Biochemist: The target is an Arm DNA-binding domain-containing protein from Bacteroidales.

Target sequence: MRSTFKLLFYINRNKVKSDGTTAVLCRINIDGKKSAVTTGIYCKPGDWDSKKCEIKTARENNRLAAFRSRLEEAYGNLLRNQGVVTAELLKTTVSGANSVPEYLL

Starting minibinder: QNFEIEAFKENGILYVIIDGEKIPVEYDSKKEKYVYILYVGPAIDAKFESSSEEEAISDAYDNYVEFYEIANQ

Predicted starting complex, target first:
Amino acid sequence: MRSTFKLLFYINRNKVKSDGTTAVLCRINIDGKKSAVTTGIYCKPGDWDSKKCEIKTARENNRLAAFRSRLEEAYGNLLRNQGVVTAELLKTTVSGANSVPEYLL
Amino acid sequence: QNFEIEAFKENGILYVIIDGEKIPVEYDSKKEKYVYILYVGPAIDAKFESSSEEEAISDAYDNYVEFYEIANQ
Repeated sequence: MRSTFKLLFYINRNKVKSDGTTAVLCRINIDGKKSAVTTGIYCKPGDWDSKKCEIKTARENNRLAAFRSRLEEAYGNLLRNQGVVTAELLKTTVSGANSVPEYLL
Repeated sequence: QNFEIEAFKENGILYVIIDGEKIPVEYDSKKEKYVYILYVGPAIDAKFESSSEEEAISDAYDNYVEFYEIANQ
């Protein structure tokens, strides 16, 4: 394999909202270059299992697994279509904050 | 921030000391990876994987610095 692709999911307990939830974040590391994107999923800090990288609540954990699968699929598609993938390109491709909605094309 | 880092083995387990925290690096035979959890104050704890003990030692410092900056921004 010519490139590395690692995903790391985490929370930041310094960034808990007034409703008691915090965002689950994803660090993308491709070939040693890193970017971070929100998954758009929120959980209480007590519901985050850092050892398993899972949310204890089933609905939110299913959404997290779906996000992971979407990232992995996007990586594979970009690698096949462009021959190289950067962490920033993958972030842009899947980020809700920077995505161009499909209907605008 | 620059942090002191040390590595040593005790009873066959690799330990990495970063910022006074003694972190065990353990082999996960199912994944065939060396795994460790970094605790960056009360803010962030994250599980990392490395392909070798040498990689775990070098990566642990870089990961700690990165997440220390994230926790304190």

Structural biologist: All the structures and binding outcomes here are computational predictions, and none has been measured.

Biochemist: The first mutant changes the binder's alanine 43 to leucine. Ala43, in strand 6, makes a backbone-to-backbone hydrogen bond with the target's Arg13. By your estimate, does this strengthen, weaken or preserve binding?

Structural biologist: It weakens it greatly, by this estimate. Leu43 rests against Arg13 without that hydrogen bond, and the binder's Ala46 loses contact with the target's Leu8. The larger side chain may push the strand out of place. The starting design remains our template.

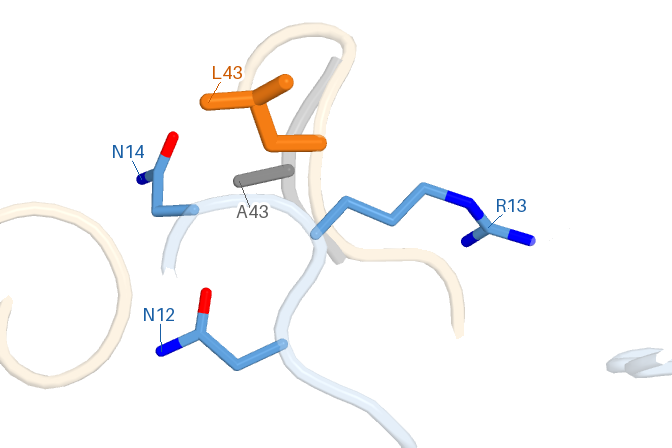
Alanine 43 to leucine beside the target's Asn12, Arg13 and Asn14, with the old side chain gray, the new one orange and target residues blue. Throughout, dashed lines are the polar contacts of just the one model drawn; the discussion ignores those that don't recur across predictions.

Biochemist: Evaluate phenylalanine 48 to leucine, phenylalanine 67 to isoleucine and alanine 71 to glycine together. Phe48 in strand 6 touches the target's Leu8. In the helix, Phe67 lies against the target's Leu8, Tyr10 and Arg27, and Ala71 has a backbone hydrogen bond to its Asn14. Better, worse or equivalent?

Structural biologist: A far worse binder in the prediction, with no reliable bound arrangement. Shrinking both rings could hollow out the interface, and glycine could loosen the helix end, but their effects can't be separated.

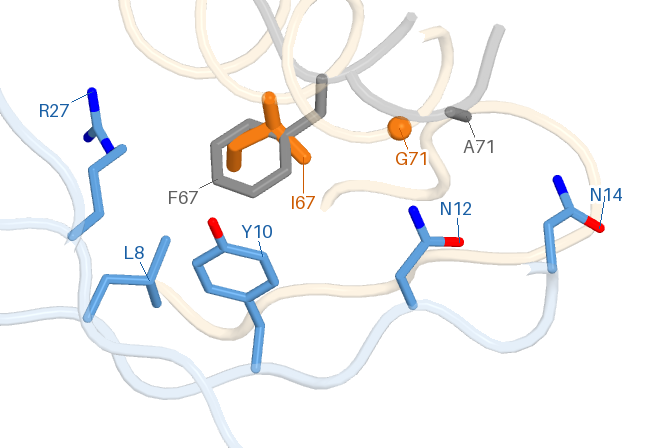
Phenylalanine 67 to isoleucine and alanine 71 to glycine, with the target's Leu8, Tyr10, Asn14 and Arg27.

Biochemist: Could proline 42 to glutamate, phenylalanine 48 to valine and serine 51 to aspartate cost the binder some grip? Its Pro42, in a loop, grazes the target's Arg13, Phe48 covers the target's Leu8, and Ser51, in another loop, has no stable contact.

Structural biologist: No, the predicted grip tightens. Val48 only brushes Leu8, and neither new acid has a steady partner. However, the binder's Asp45 now nestles against the target's Ser50, and its Lys47 against the target's Cys53. The strand may settle better, and negative charge may suit this basic surface, though no single mutation earns the credit. This becomes the template.

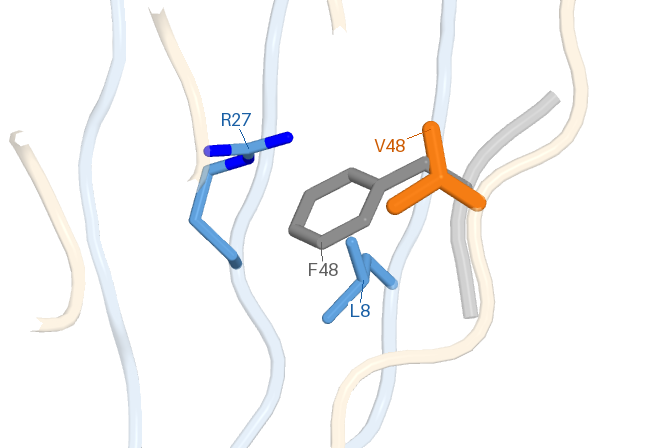
Phenylalanine 48 to valine, with the target's Leu8 and Arg27.

Biochemist: Will isoleucine 5 to tyrosine in strand 1, plus tyrosine 68 to phenylalanine in the helix, let the binder engage more strongly? Neither original residue consistently touches the target.

Structural biologist: Yes, more strongly, as modelled. The replacements make no steady contact either, but the binder's Ile70 gains a backbone hydrogen bond to the target's Asn12. An indirect effect through the binder's fold is possible. Both mutations join the template.

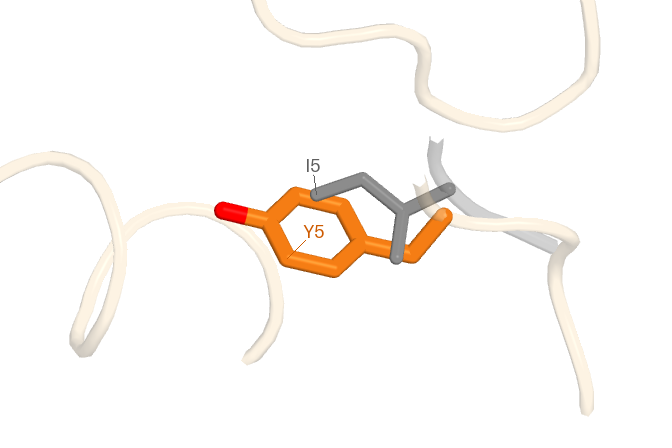
Isoleucine 5 to tyrosine, with no target residue close enough to draw.

Biochemist: Do valine 48 to isoleucine and asparagine 63 to phenylalanine reduce the binder's hold? Val48 skims the target's Leu8, while Asn63, in the helix, hydrogen-bonds to the target's Arg27.

Structural biologist: Yes, the predicted hold is sharply reduced. Ile48 presses on Leu8, and Phe63 spreads over the target's Lys6, Leu8 and Asn29. The binder's Asp59 gains a salt bridge to Lys6, but position 63 loses its hydrogen bond, Ala46 leaves Leu8, and Glu66 loses its salt bridge to the target's Lys34. The added bulk seems to displace useful contacts.

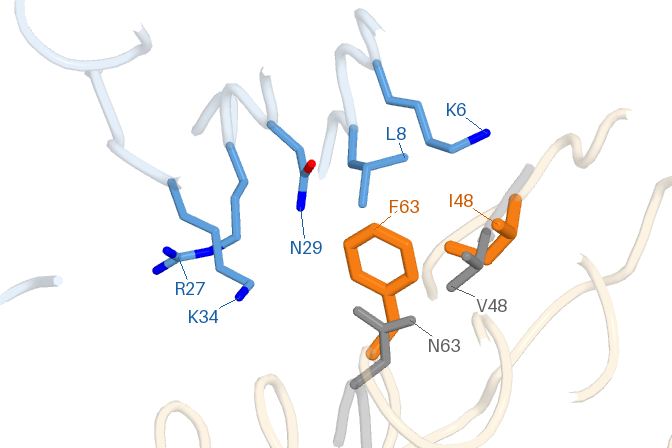
Asparagine 63 to phenylalanine and valine 48 to isoleucine, with the target's Lys6, Leu8, Arg27, Asn29 and Lys34.

Biochemist: Ile44, in strand 6, sits against the target's Tyr10 and Asn12. Does isoleucine 44 to methionine hurt binding?

Structural biologist: Yes, it hurts predicted binding badly, although Met44 touches the same residues. Some contacts appear elsewhere, but the binder loses backbone hydrogen bonds from Ala43 to the target's Arg13 and from Glu49 to its Lys6, and Phe67 comes off Arg27. Isoleucine branches next to the backbone and favors strands, so it may brace this segment better than flexible methionine.

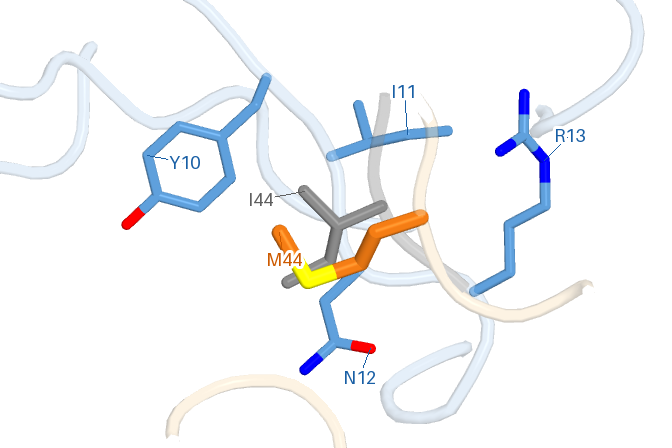
Isoleucine 44 to methionine, with the target's Tyr10, Ile11, Asn12 and Arg13.

Biochemist: What is your estimate for valine 48 to tryptophan with asparagine 63 to aspartate? Again, we start from light contact with the target's Leu8 and a hydrogen bond to its Arg27. Stronger, weaker or preserved?

Structural biologist: Weaker, by this estimate. The binder's Trp48 lies against Leu8, and Asp63 forms salt bridges with the target's Arg27 and Lys34. Those look favorable, so the contacts don't explain the decline. Crowding by tryptophan or repulsion between Asp63 and the nearby Glu66 might contribute.

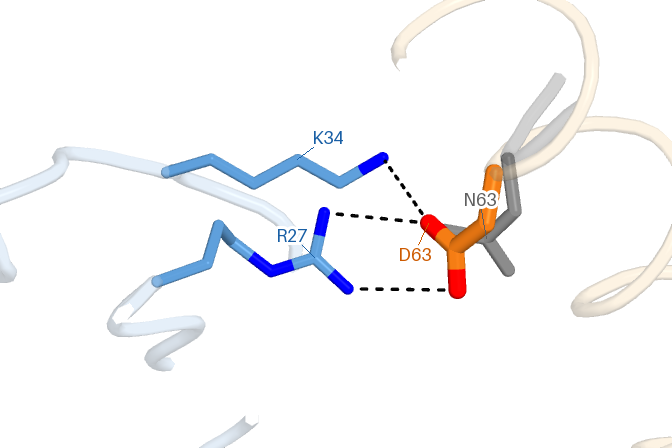
Asparagine 63 to aspartate, with the target's Arg27 and Lys34.

Biochemist: Evaluate alanine 43 to glutamate, aspartate 45 to isoleucine and glutamate 49 to leucine, all in strand 6. Ala43 and Glu49 make backbone hydrogen bonds to the target's Arg13 and Lys6, respectively. Asp45 forms a salt bridge with Arg13 and a hydrogen bond with the target's Ser50. Better, worse or equivalent?

Structural biologist: A much worse binder, computationally, with no convincing complex. Isoleucine can't supply Asp45's polar interactions, which is a plausible cause, but the other mutations could matter too.

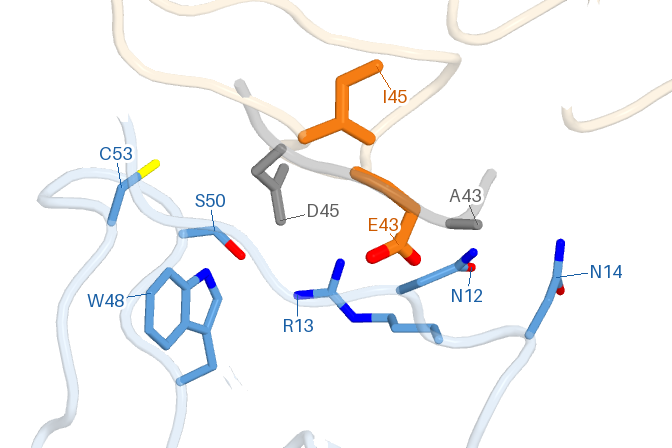
Aspartate 45 to isoleucine and alanine 43 to glutamate, laid onto the template's pose near the target's Arg13, Trp48 and Ser50.

Biochemist: Could isoleucine 37 to tyrosine, glutamate 49 to glutamine and glutamate 55 to glutamine cost some grip? Ile37 in strand 5 leans on the target's Lys51. The target's Lys6 has a backbone hydrogen bond with Glu49 and a salt bridge with Glu55 in the helix.

Structural biologist: Yes, the modelled grip loosens greatly. Tyr37 reaches the target's Lys51 and Lys52, but Gln49 merely grazes its Arg68, and Gln55 hardly meets Lys6. The binder's Asp59 takes over the salt bridge, while Asp45 trades its hydrogen bond to the target's Ser50 for backbone pairing with Ile11. Lost negative charge and a rearranged strand may both contribute.

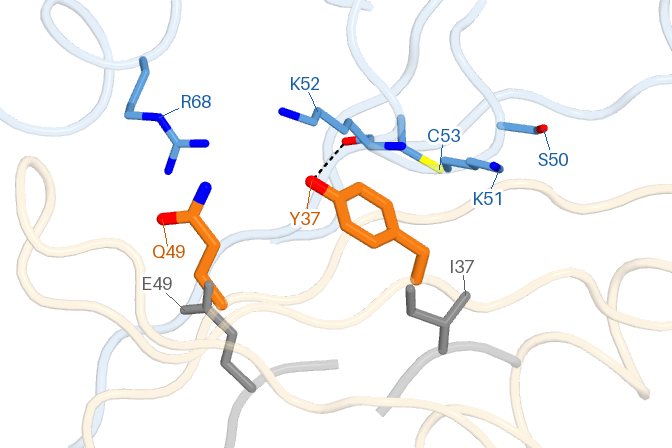
Isoleucine 37 to tyrosine and glutamate 49 to glutamine, with the target's Lys51, Lys52 and Arg68.

Biochemist: Ala46, midway along strand 6, contacts the target's Leu8. Will alanine 46 to proline let the binder engage more strongly?

Structural biologist: No, far less strongly in the prediction, which finds no dependable binding position. Proline lacks a backbone amide hydrogen and restricts the chain's geometry, so it probably distorts this strand.

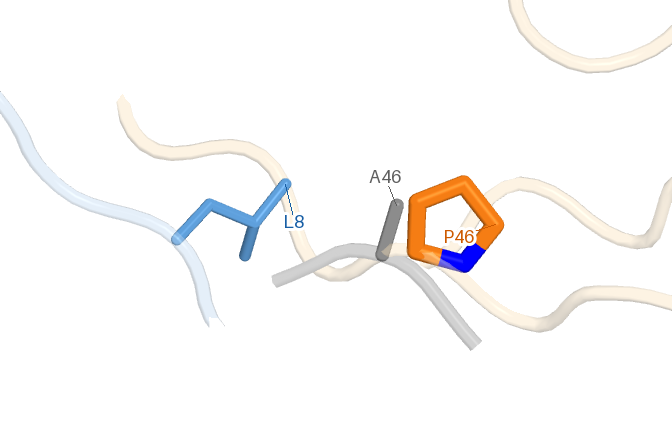
Alanine 46 to proline, with the target's Leu8.

Biochemist: In the helix, Glu66 forms salt bridges with the target's Arg27 and Lys34. Does glutamate 66 to arginine reduce the hold?

Structural biologist: Yes, the computed hold drops steeply. Arg66 lies against Arg27, but the salt bridges vanish and the binder shifts, losing the backbone hydrogen bonds at Ala43 and Glu49. Positive charge facing positive charge is the likely problem.

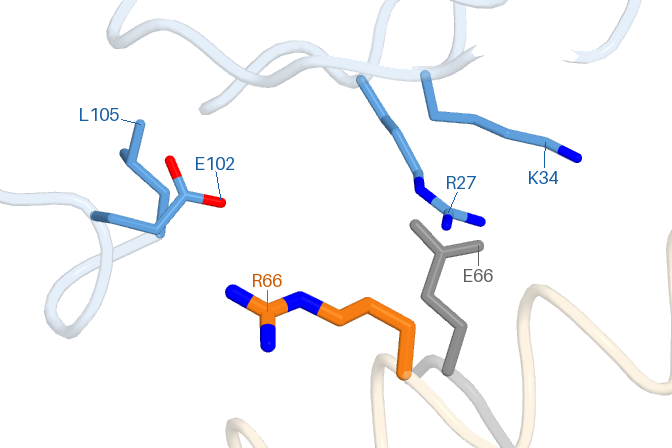
Glutamate 66 to arginine, with the target's Arg27, Lys34, Glu102 and Leu105.

Biochemist: Does phenylalanine 67 to valine hurt binding? That helix residue spans the target's Leu8, Tyr10 and Arg27.

Structural biologist: Yes, it hurts severely in the model, and no trustworthy complex emerges. Valine is probably too short to cover that patch, and it suits helices less well. This mutation stands alone, so it supports the suspicion raised by the earlier mutant containing Ile67.

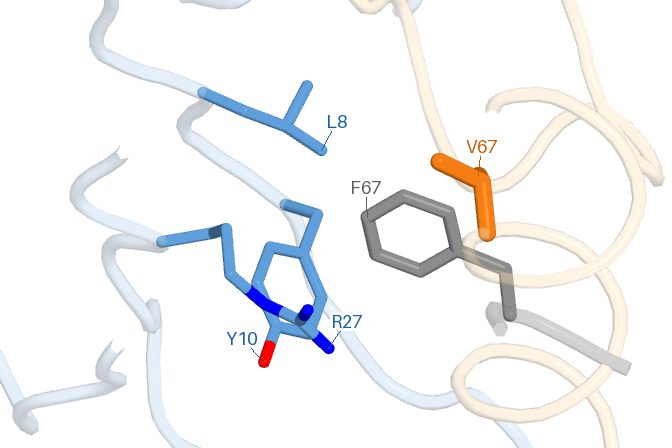
Phenylalanine 67 to valine, with the target's Leu8, Tyr10 and Arg27.

Biochemist: Near the helix end, Ile70 and Ala71 make backbone hydrogen bonds to the target's Asn12 and Asn14, respectively. Would you estimate that isoleucine 70 to asparagine with alanine 71 to serine strengthens, weakens or preserves binding?

Structural biologist: It weakens it substantially, by this estimate, leaving the binder's placement uncertain. The backbone groups remain, but both replacements are less favorable in helices and may fail to hold those groups in position.

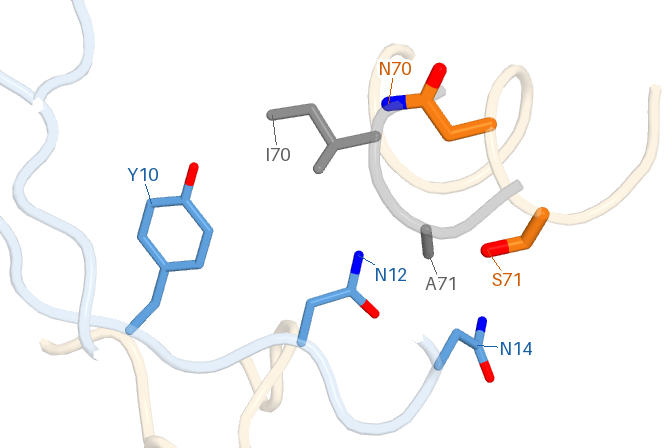
Isoleucine 70 to asparagine and alanine 71 to serine, laid onto the template's pose near the target's Tyr10, Asn12 and Asn14.

Biochemist: Evaluate alanine 46 to arginine with isoleucine 70 to valine. Ala46 touches the target's Leu8, and Ile70's backbone bonds to its Asn12. Better, worse or equivalent?

Structural biologist: A far worse predicted binder, without a credible docked structure. Arginine brings bulk and charge to a hydrophobic contact on a basic surface, making it the likelier culprit, though Val70 isn't tested alone.

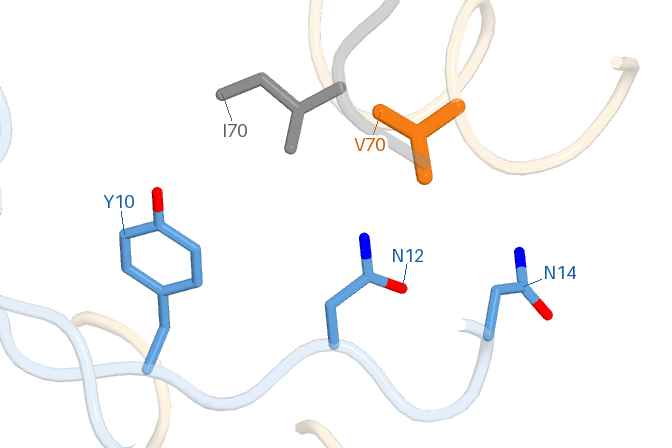
Isoleucine 70 to valine, laid onto the template's pose near the target's Tyr10, Asn12 and Asn14.

Biochemist: Could glutamate 66 to glutamine cost some grip, given Glu66's salt bridges to the target's Arg27 and Lys34?

Structural biologist: Yes, the expected grip loosens, though less than with arginine. Gln66 hydrogen-bonds to Arg27, but both salt bridges go, as does the backbone bond between the binder's Glu49 and the target's Lys6. Glutamine is nearly glutamate's shape, so the charge itself appears to matter.

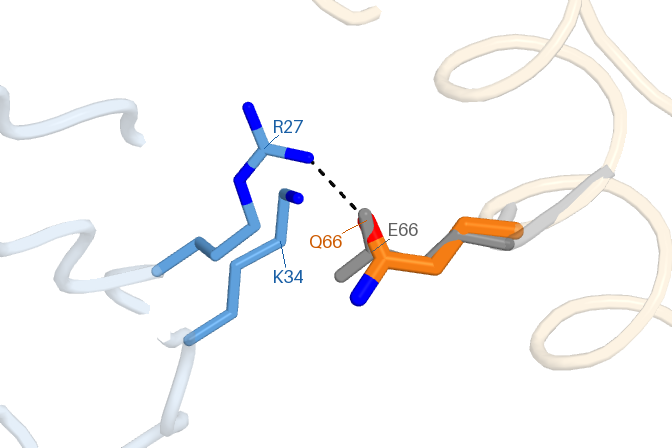
Glutamate 66 to glutamine, with the target's Arg27 and Lys34.

Biochemist: Will alanine 43 to leucine, glutamate 49 to aspartate and glutamate 66 to lysine give stronger engagement? The first two positions make backbone bonds to the target's Arg13 and Lys6, and Glu66 pairs with its Arg27 and Lys34.

Structural biologist: No, predicted engagement is much weaker, with no well-defined complex. Leu43 and a positive charge at 66 each fare poorly alone, so this tells us little about Asp49.

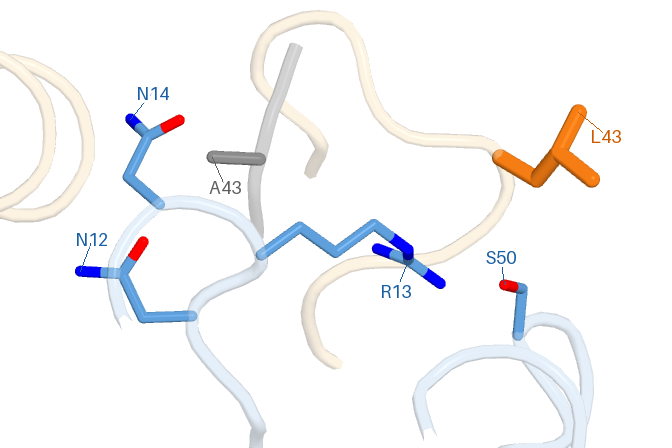
Alanine 43 to leucine, laid onto the template's pose near the target's Asn12, Arg13, Asn14 and Ser50.

Biochemist: Lys33, in strand 5, has no lasting contact with the target. Does lysine 33 to alanine reduce the hold?

Structural biologist: No, the predicted hold becomes firmer. Ala33 has no steady contact either. The binder's Lys47 regains a hydrogen bond to the backbone of the target's Lys51, while Glu49 and Glu55 lose their links to the target's Lys6, and Ala43 keeps only its backbone-to-backbone bond with Arg13. That exchange doesn't explain the gain, but removing positive charge may help against a basic surface. The mutation joins the template.

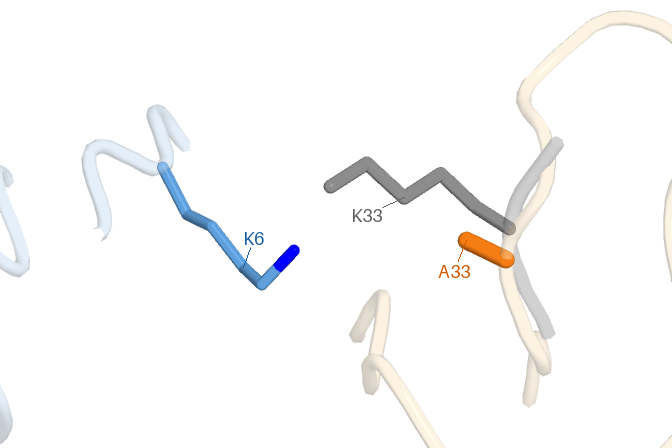
Lysine 33 to alanine, with the target's Lys6.

Biochemist: Which design comes out best overall?

Structural biologist: That last mutant, carrying Tyr5, Ala33, Glu42, Val48, Asp51 and Phe68. It is predicted to bind far better than the starting design, with a confidently modelled interface. Its Asp51 now forms a salt bridge with the target's Lys6, and Glu66 keeps its bridge to Arg27 but not to Lys34.

Final sequence: QNFEYEAFKENGILYVIIDGEKIPVEYDSKKEAYVYILYVGEAIDAKVESDSEEEAISDAYDNYVEFFEIANQ

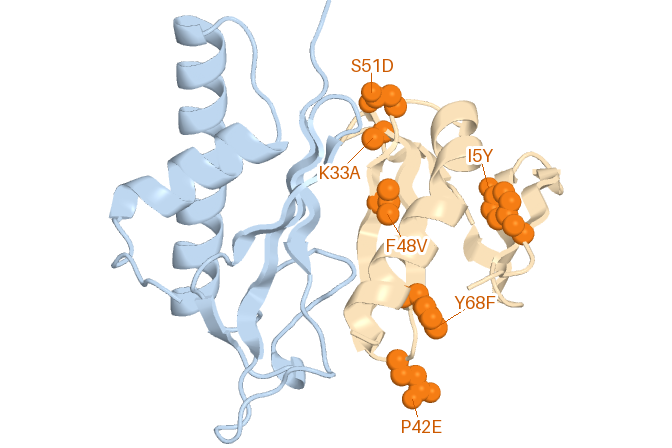
The whole final complex, with the target pale blue, the binder pale orange and side chains that differ from the start as orange spheres.

Biochemist: So what does this target want from a binder?

Structural biologist: The predictions favor a strand and a helix sharing a small hydrophobic patch ringed by positive charges. Along the binder's strand, they favor small Ala43 pairing its backbone with the target's Arg13, branched Ile44 against Tyr10 and Asn12, acidic Asp45 meeting Arg13 and Ser50, and small Ala46 on Leu8. Valine suffices at 48. The binder's Ile37 and Lys47 meet the target's loop around Lys51.

On the helix, they favor aromatic Phe67 across the target's Leu8, Tyr10 and Arg27, with polar Asn63 and negative Glu66 also engaging Arg27. Ile70 and Ala71 seem worth keeping, with the helix end bonding to the target's Asn14.

They disfavor leucine at 43, methionine at 44, proline at 46, a shrunken side chain at 67, and neutralizing or reversing the charge at 66. Extra bulk around the target's Leu8 also looks unhelpful, though that evidence comes from combined mutations. The predicted gains come from changes at the interface's edge or away from it, with those central residues left intact.